# Nanobody variants against a Crotonoideae S-protein homolog

Target, an S-protein homolog from Crotonoideae (possibly one domain of it): MSRPFLDDIFHGLAILTILLAAATKAHGDTIVHVLNGLPKGSQALQNDFKSNDTSIPIIRKIMGAGEEYHWKVEGGVEYTCFSVWTSNFQKWTVFEPRRDQNHADVFWVVKEDGFYRSWDNKTWVKKAEWESE

Starting binder, a 113-residue nanobody (VHH): QVQLVESGGGLVQPGRSLRLSCAASGYTVSKRINAWYRQAPGKQRELVASINPFGLTDYADSVKGRFTISRDNGKNTVYLQMNSLKPEDTAVYYCNVYMTNYWGQGTQVTVSS

Folding the sequences together gives this model.
Amino acid sequence: MSRPFLDDIFHGLAILTILLAAATKAHGDTIVHVLNGLPKGSQALQNDFKSNDTSIPIIRKIMGAGEEYHWKVEGGVEYTCFSVWTSNFQKWTVFEPRRDQNHADVFWVVKEDGFYRSWDNKTWVKKAEWESE
Amino acid sequence: QVQLVESGGGLVQPGRSLRLSCAASGYTVSKRINAWYRQAPGKQRELVASINPFGLTDYADSVKGRFTISRDNGKNTVYLQMNSLKPEDTAVYYCNVYMTNYWGQGTQVTVSS
């Protein structure tokens, strides 16, 4: 049975209209949120965000502990982040359309032991760990 | 173990160019942020230029438009092309892995008539 991306209505012209609406909605916007969850008093976290759309500039954010950065990602655009904190570094996928575009939000928290993602700001999964020397 | 070896410094006249090289071992230059710092006598060491894994570069205001940081991943080497040199650029130049205590020994650049 066809499911959530089609509002469950499938007859004649109604099906065509719903499919066109569903296709348009598949390019819906997601808000990505990145929180510096490192301990208070930590050295600053540097995040460099790069999209696969070359018309979008690379954005550098230097974030103190507890700071949050968010932005709206239009469908089909991927974002990668390069993070540096002291001698630790990691390159990680912040937004990947196939993974993320059917969610209104993607939440990330950067912690001492790695990078955590949530769809609802309640359930968290570690997705990456820091690299170091 | 990480090692950084600078070369290419020297004495040059104002308006001339130098290219500094930083041969790196013990890490991959394309995976880290690589930086050039300089320290003039009696002054604090200051960040001159950096390059990240995406190729994003950043420069001190005093060198923008004159200096270019680059890297050759095949040689695991970082460069600083210094054009239109001024007496104020006189300093020891150091290669560094950004936000770490990995430093080269430094190379002297002297710009004097």

The site was a face of target strands bordered by loops. Binder Phe54 lay across target Asp48, Lys50, Ile58, Thr80, Cys81, Phe82 and Lys91, while binder Ile33 and Pro53 also met Phe82. Binder Arg32, Met99 and Thr100 covered the side around target Val84 to Phe89.

All structures and outcomes here came from computational models assessed at the interface, and none was measured. Numbering is sequential along each chain and follows no antibody scheme. Every mutation was in the binder, and each variant was built from and compared with the current lead, initially the starting design.

## CDR2 and its neighbours

With p.Leu56Tyr, predicted affinity was essentially unchanged. Binder Leu56 had rested against target Ile58; the tyrosine kept that contact and reached target Arg60, while binder Tyr98 gained a hydrogen bond to target Gln46. The position evidently had room for a ring, but the additions brought no net benefit, and leucine stayed.

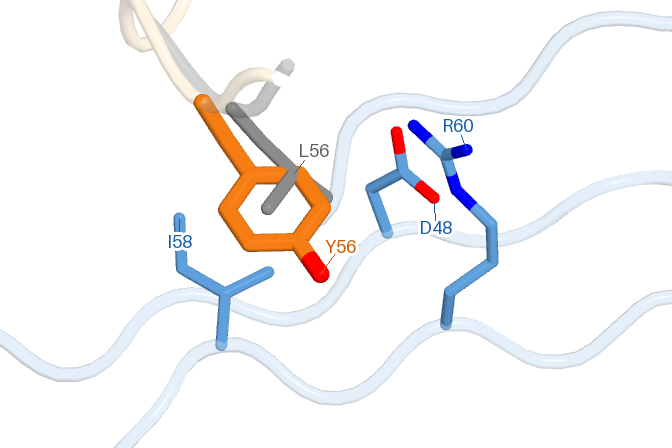
The p.Leu56Tyr mutation near target Asp48, Ile58 and Arg60, with the old side chain gray, the new one orange and target residues blue. Each close-up shows one of several predicted models, with close polar atoms joined by dashes; only those that persist from model to model count as bonds in the text.

The combination of p.Asn52Asp, p.Gly55Asp and p.Met99Phe was far inferior by the score. Binder Asn52 had hydrogen-bonded to target Asp48, and aspartate replaced that bond with a close pairing of negative charges. In the binder's CDR3, Phe99 kept methionine's contact with target Val84 but lost Thr86; position 55 had no stable contact either way. Repulsion was a plausible cause, though it was not isolated.

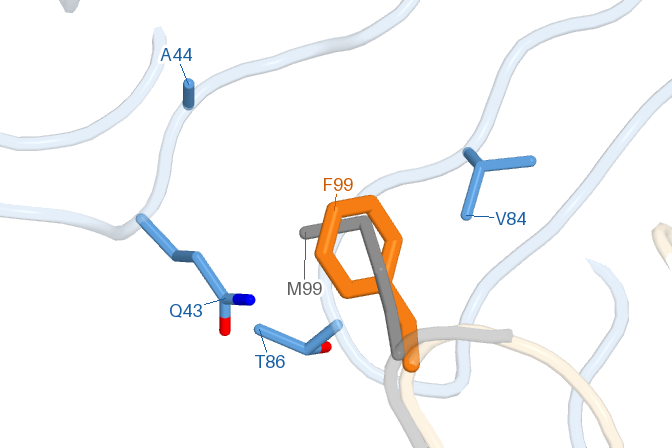
The p.Met99Phe mutation with target Gln43, Ala44, Val84 and Thr86.

Together, p.Ile33Ser, p.Leu56Phe and p.Tyr102Thr made a much poorer predicted binder. Serine only grazed target Phe82 and Val84, which isoleucine had covered, and binder Arg32 lost its hydrogen bond to the target Ser87 backbone. Binder Phe56 met target Ile58 and Arg60, as the tolerated tyrosine had, and Thr102 gave up a faint touch on target Glu133. Shrinking position 33 was the likeliest culprit, but this remained an inference.

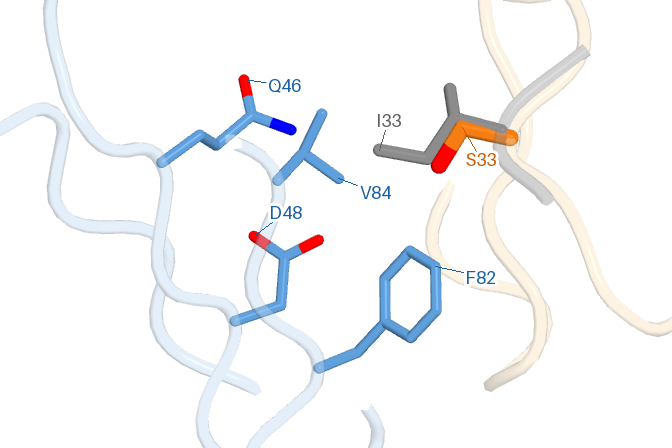
The p.Ile33Ser mutation with target Gln46, Asp48, Phe82 and Val84.

## The flanks around target Ser87 and Arg60

Predicted affinity decreased sharply with p.Arg32Leu, p.Asp58Tyr and p.Tyr98His, and the binder could not be reliably placed. Binder Arg32 had bonded to the target Ser87 backbone and leaned on Phe89, while binder Asp58 had formed a salt bridge with target Arg60. Leucine has no side-chain hydrogen-bond donor and tyrosine no negative charge, so two polar links were probably forfeited. Binder Tyr98 had only skimmed target Gln46 and Thr86.

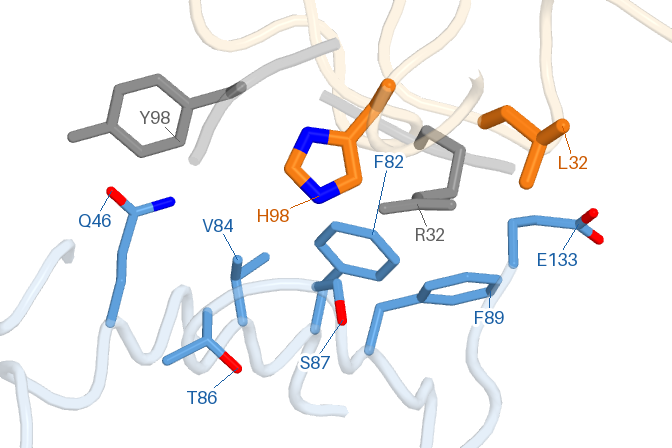
The p.Arg32Leu and p.Tyr98His mutations with target Gln46, Phe82, Val84, Thr86, Ser87, Phe89 and Glu133.

On its own, p.Tyr98Thr had a negative predicted effect. The light contact with target Gln46 and Thr86 disappeared, as did the bond from binder Arg32 to the target Ser87 backbone. The ring may have helped position neighbouring binder residues, which would explain why it mattered despite touching so little.

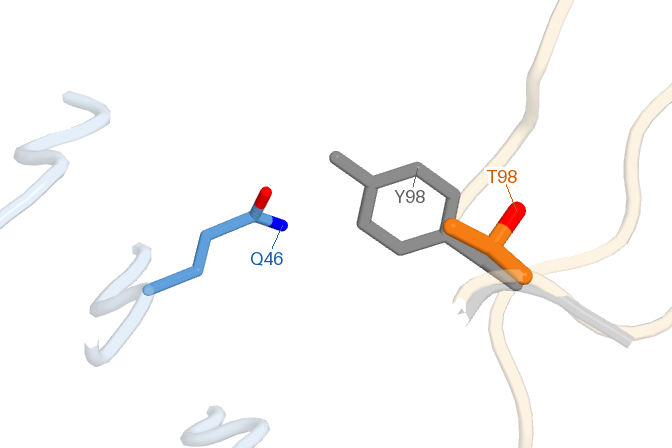
The p.Tyr98Thr mutation beside target Gln46.

A variant carrying p.Phe54Arg, p.Leu56Val and p.Tyr102Asn scored far below the current lead. No dependable binding arrangement emerged, so only the old contacts offered clues. Arginine would have put a positive charge near target Lys50 and Lys91 in place of a broadly engaged ring. Valine shortened the side chain facing target Ile58, and binder Tyr102 had been marginal. The shares of the loss could not be separated.

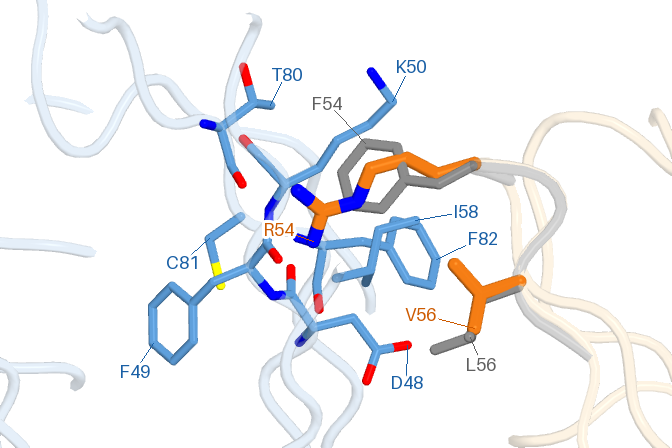
The p.Phe54Arg and p.Leu56Val mutations, laid onto the earlier design's pose, with target Asp48, Phe49, Lys50, Ile58 and Thr80 to Phe82.

The predicted effect of p.Ser50Tyr, p.Asp58Tyr and p.Tyr98Asn was strongly negative, again leaving the binder's placement uncertain. Binder Ser50 had lightly touched target Arg60, the salt-bridge partner of binder Asp58. Two tyrosines may have crowded that spot while removing the charge pairing. The variant also lacked the ring at binder position 98, whose replacement had already proved costly.

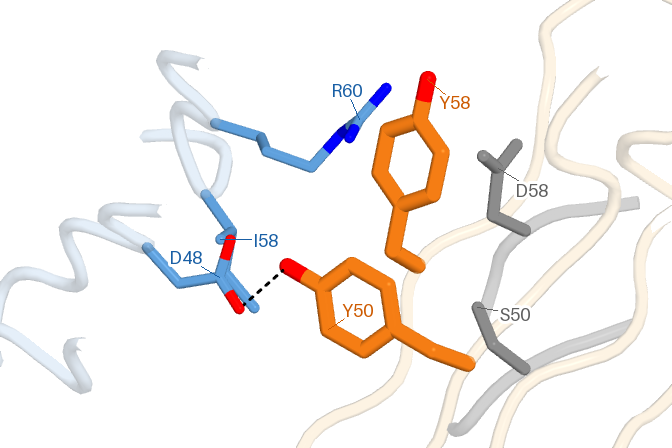
The p.Ser50Tyr and p.Asp58Tyr mutations with target Asp48, Ile58 and Arg60.

## CDR1 and CDR2 around target Phe82

Predicted affinity increased with p.Ile33Leu, and this variant became the current lead. Leucine met target Phe82 and Val84, as isoleucine had. Nearby, binder Asn52 gained contact with Phe82, while binder Met99 lost Val84. Moving the side chain's branch outward may have let the loops settle better around Phe82, though the contacts alone did not clearly explain the gain.

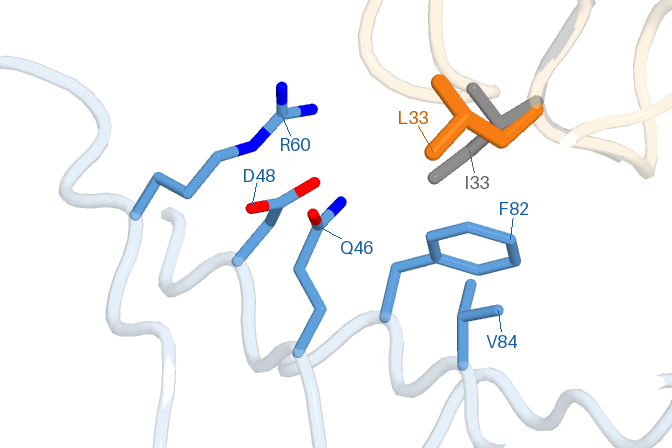
The p.Ile33Leu mutation with target Gln46, Asp48, Arg60, Phe82 and Val84.

Combining p.Tyr27Trp, p.Asn52Leu and p.Leu56Met gave a far poorer predicted binder with no trustworthy position on the target. Binder Asn52 had touched target Phe82 and bonded to Asp48, and leucine could not supply that bond. Binder Leu56 had lain against target Ile58 and Arg60, while Tyr27 had no lasting contact. Leaving Asp48 without its polar partner was one possible explanation.

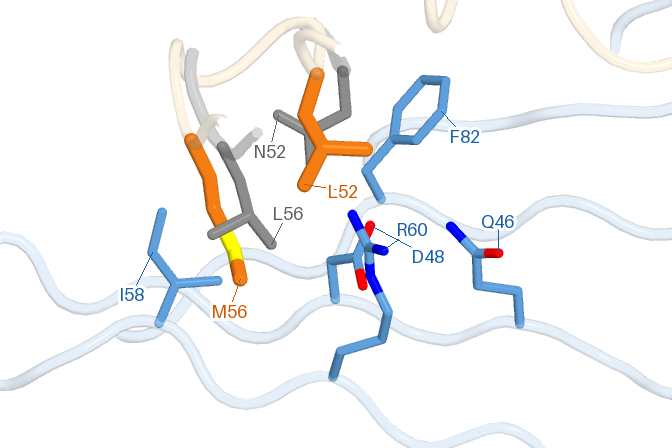
The p.Asn52Leu and p.Leu56Met mutations with target Gln46, Asp48, Ile58, Arg60 and Phe82.

The single mutation p.Lys31Leu was inferior by the score. Both side chains merely brushed target Phe82 and Phe89, but the adjacent binder Arg32 lost its bond to the target Ser87 backbone. As with p.Tyr98Thr, the cost seemed indirect, perhaps arising from a shift in CDR1.

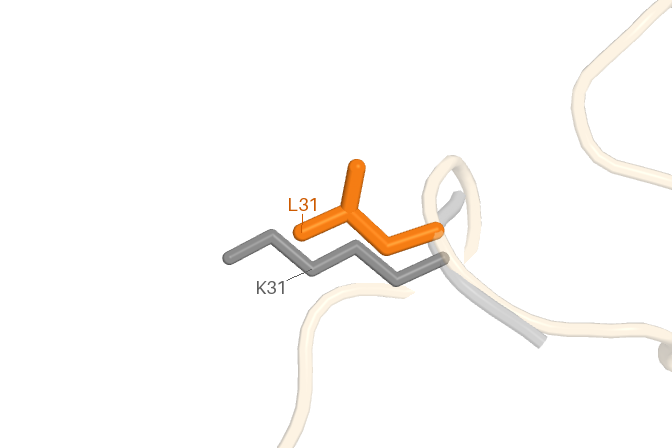
The p.Lys31Leu mutation, with no target residue close enough to be drawn.

With p.Asn52Asp, p.Phe54Ile and p.Asp58Gly, predicted affinity fell steeply. Binder Asp52 still touched target Phe82 but faced the like charge of Asp48, and glycine abolished the salt bridge to target Arg60. Binder Ile54 gained target Phe49 and a backbone hydrogen bond with Lys50, yet lost Ile58, Thr80 and Cys81. Binder Arg32 traded its target Ser87 bond for a salt bridge with Glu133, and binder Leu33 left target Val84. Any of the three mutations could have contributed.

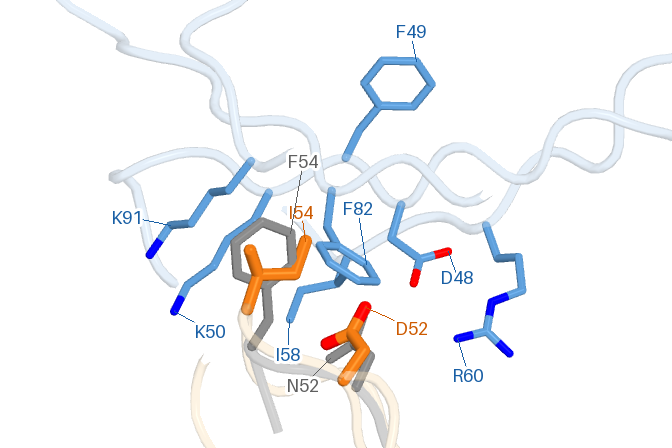
The p.Phe54Ile and p.Asn52Asp mutations with target Asp48, Phe49, Lys50, Ile58, Arg60, Phe82 and Lys91.

By itself, p.Leu56Thr had a large negative predicted effect, and the model no longer settled on a convincing complex. Leucine had spanned target Ile58 and Arg60. Since tyrosine had been tolerated here, threonine's short, branched shape seemed a likelier problem than its hydroxyl.

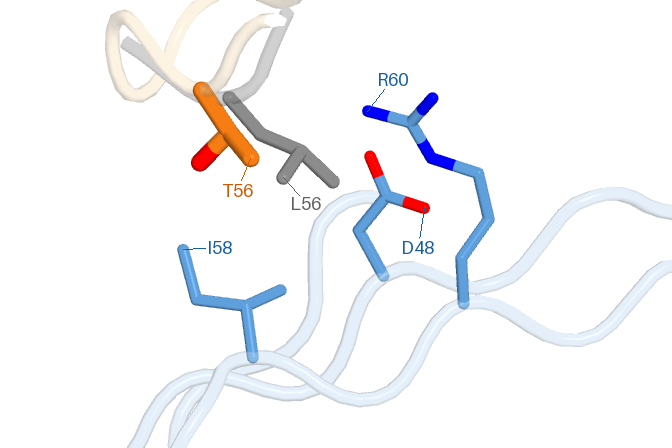
The p.Leu56Thr mutation with target Asp48, Ile58 and Arg60.

The set p.Tyr27Met, p.Phe54Tyr and p.Gly55Asp was superior by the score, and all three were carried forward. Binder Tyr54 retained most of phenylalanine's footprint and added hydrogen bonds to target Thr80 and the backbone of Cys81 and Phe82. Binder Met27 reached target Glu133, whereas Asp55 remained without a stable partner. Binder Lys31 now lay against target Phe89 and formed a salt bridge with Glu131, and binder Arg32 formed one with Glu133; binder Leu33 lost target Val84. The new hydroxyl offered an attractive explanation, but no variant separated it from the other changes.

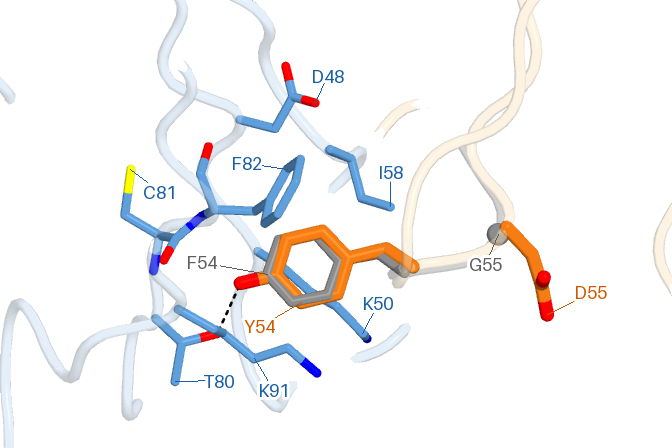
The p.Phe54Tyr and p.Gly55Asp mutations with target Asp48, Lys50, Ile58, Thr80 to Phe82 and Lys91.

## The surfaces near target Gln46 and Ile58

The predicted effect of p.Met99Arg was neutral, so methionine was kept. In the current lead it had touched target Gln43 and Val84; arginine instead hydrogen-bonded to the target Ala44 backbone. The polar bond apparently made up for the lost packing and no more.

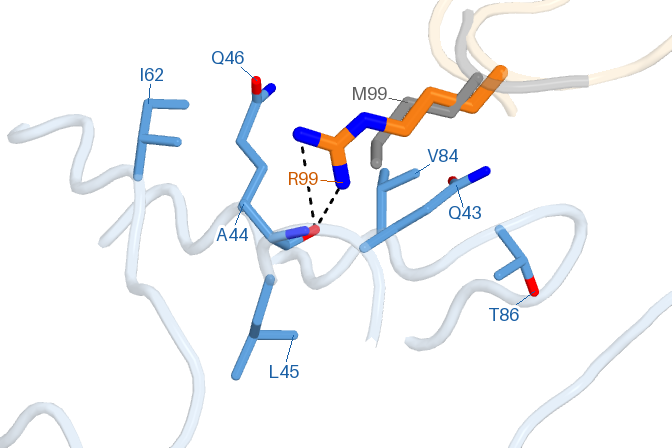
The p.Met99Arg mutation with target Gln43 to Gln46, Ile62, Val84 and Thr86.

Introducing p.Leu56Pro made a much poorer predicted binder, whose docking was unresolved. Proline lacks the reach that had brought leucine to target Ile58, and its restricted backbone may have distorted CDR2 close to binder Tyr54. As with threonine, a compact residue served this position badly.

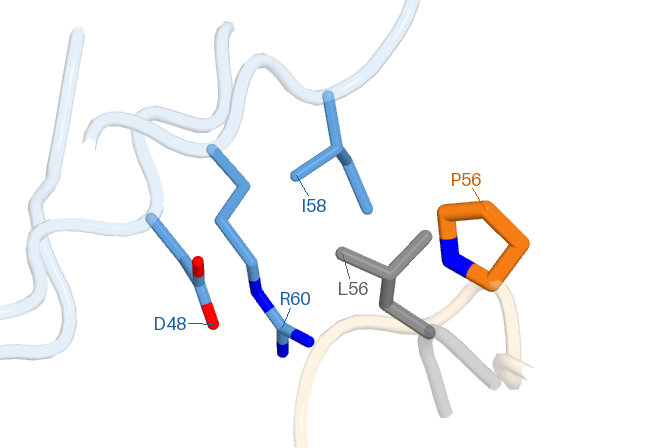
The p.Leu56Pro mutation, laid onto the earlier design's pose, with target Asp48, Ile58 and Arg60.

With p.Leu33Gln, predicted affinity rose, and the variant took over as the current lead. Glutamine preserved leucine's contact with target Phe82 and added a hydrogen bond to Gln46, while binder Tyr54 also came to rest against target Thr80. The position seemed to suit a side chain with enough carbon to cover the aromatic ring and an amide tip for its polar neighbour.

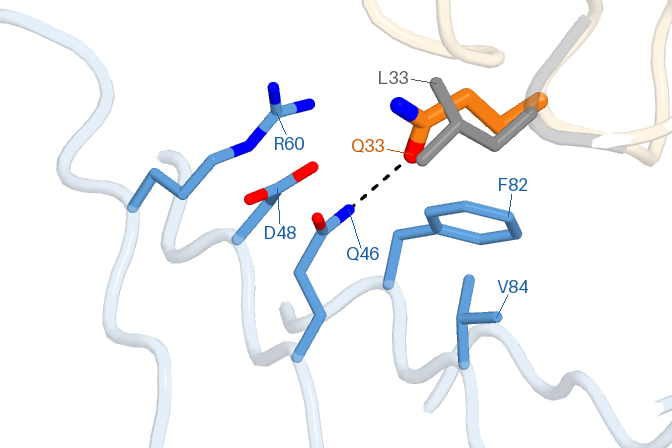
The p.Leu33Gln mutation with target Gln46, Asp48, Arg60, Phe82 and Val84.

The variant with p.Lys31Met, p.Gln33Asp and p.Leu56Lys was markedly inferior by the score and yielded no credible bound model. It replaced the binder residues that had met target Phe89, Gln46, Phe82 and Ile58. Aspartate would have been shorter than glutamine and negatively charged near target Asp48, while the new lysine would have brought positive charge near target Arg60. These mismatches were plausible but untested individually.

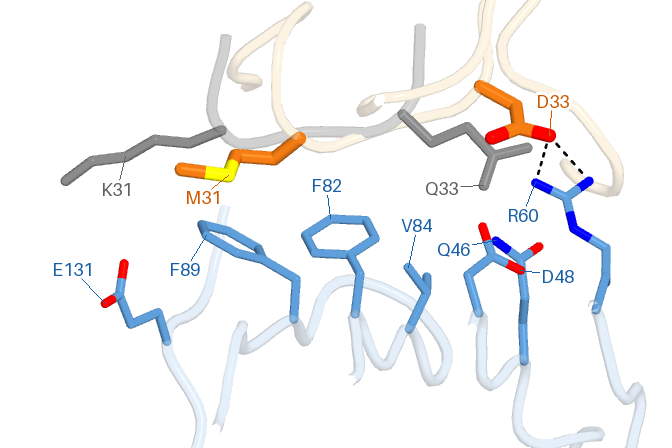
The p.Gln33Asp and p.Lys31Met mutations with target Gln46, Asp48, Arg60, Phe82, Val84, Phe89 and Glu131.

## The complete interface

The best design overall carried p.Tyr27Met, p.Ile33Gln, p.Phe54Tyr and p.Gly55Asp. It was a far better predicted binder than the start, and its interface was modelled with confidence.

Final sequence: QVQLVESGGGLVQPGRSLRLSCAASGMTVSKRQNAWYRQAPGKQRELVASINPYDLTDYADSVKGRFTISRDNGKNTVYLQMNSLKPEDTAVYYCNVYMTNYWGQGTQVTVSS

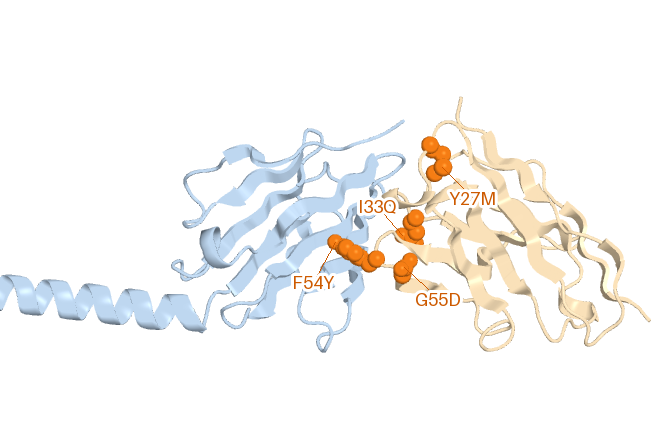
The whole final complex, with the target pale blue, the binder pale orange and the side chains that differ from the start as orange spheres.

## What this target wants from a binder

The predictions favored an interface centred on target Phe82, surrounded by binder positions 33, 52, 53 and 54. At 33 they preferred glutamine, which combined packing with a bond to target Gln46. The best design had tyrosine at 54, bonding to target Thr80 and the adjoining backbone, and neutral asparagine at 52, bonding to target Asp48. The evidence for both came from combined mutations.

On one flank, the models favored keeping binder Arg32 against target Ser87, Phe89 and Glu133, apparently supported by binder Lys31 and Tyr98. Binder Val2 and Met27 also met target Glu133, and Thr100 met Ser87. Binder position 99 accepted methionine or arginine. On the other flank, position 56 called for a sizeable side chain against target Ile58, with leucine and tyrosine about equal. Binder Asp58 was a cautious choice to keep: every variant replacing it fared badly, but none changed it alone, and its salt bridge was absent from the final contacts.

The clearest predicted liabilities in the binder were threonine or proline at 56, leucine at 31 and threonine at 98. Less certainly, the predictions argued against acidic residues facing target Asp48, a short side chain at binder position 33 and loss of the aromatic ring at 54.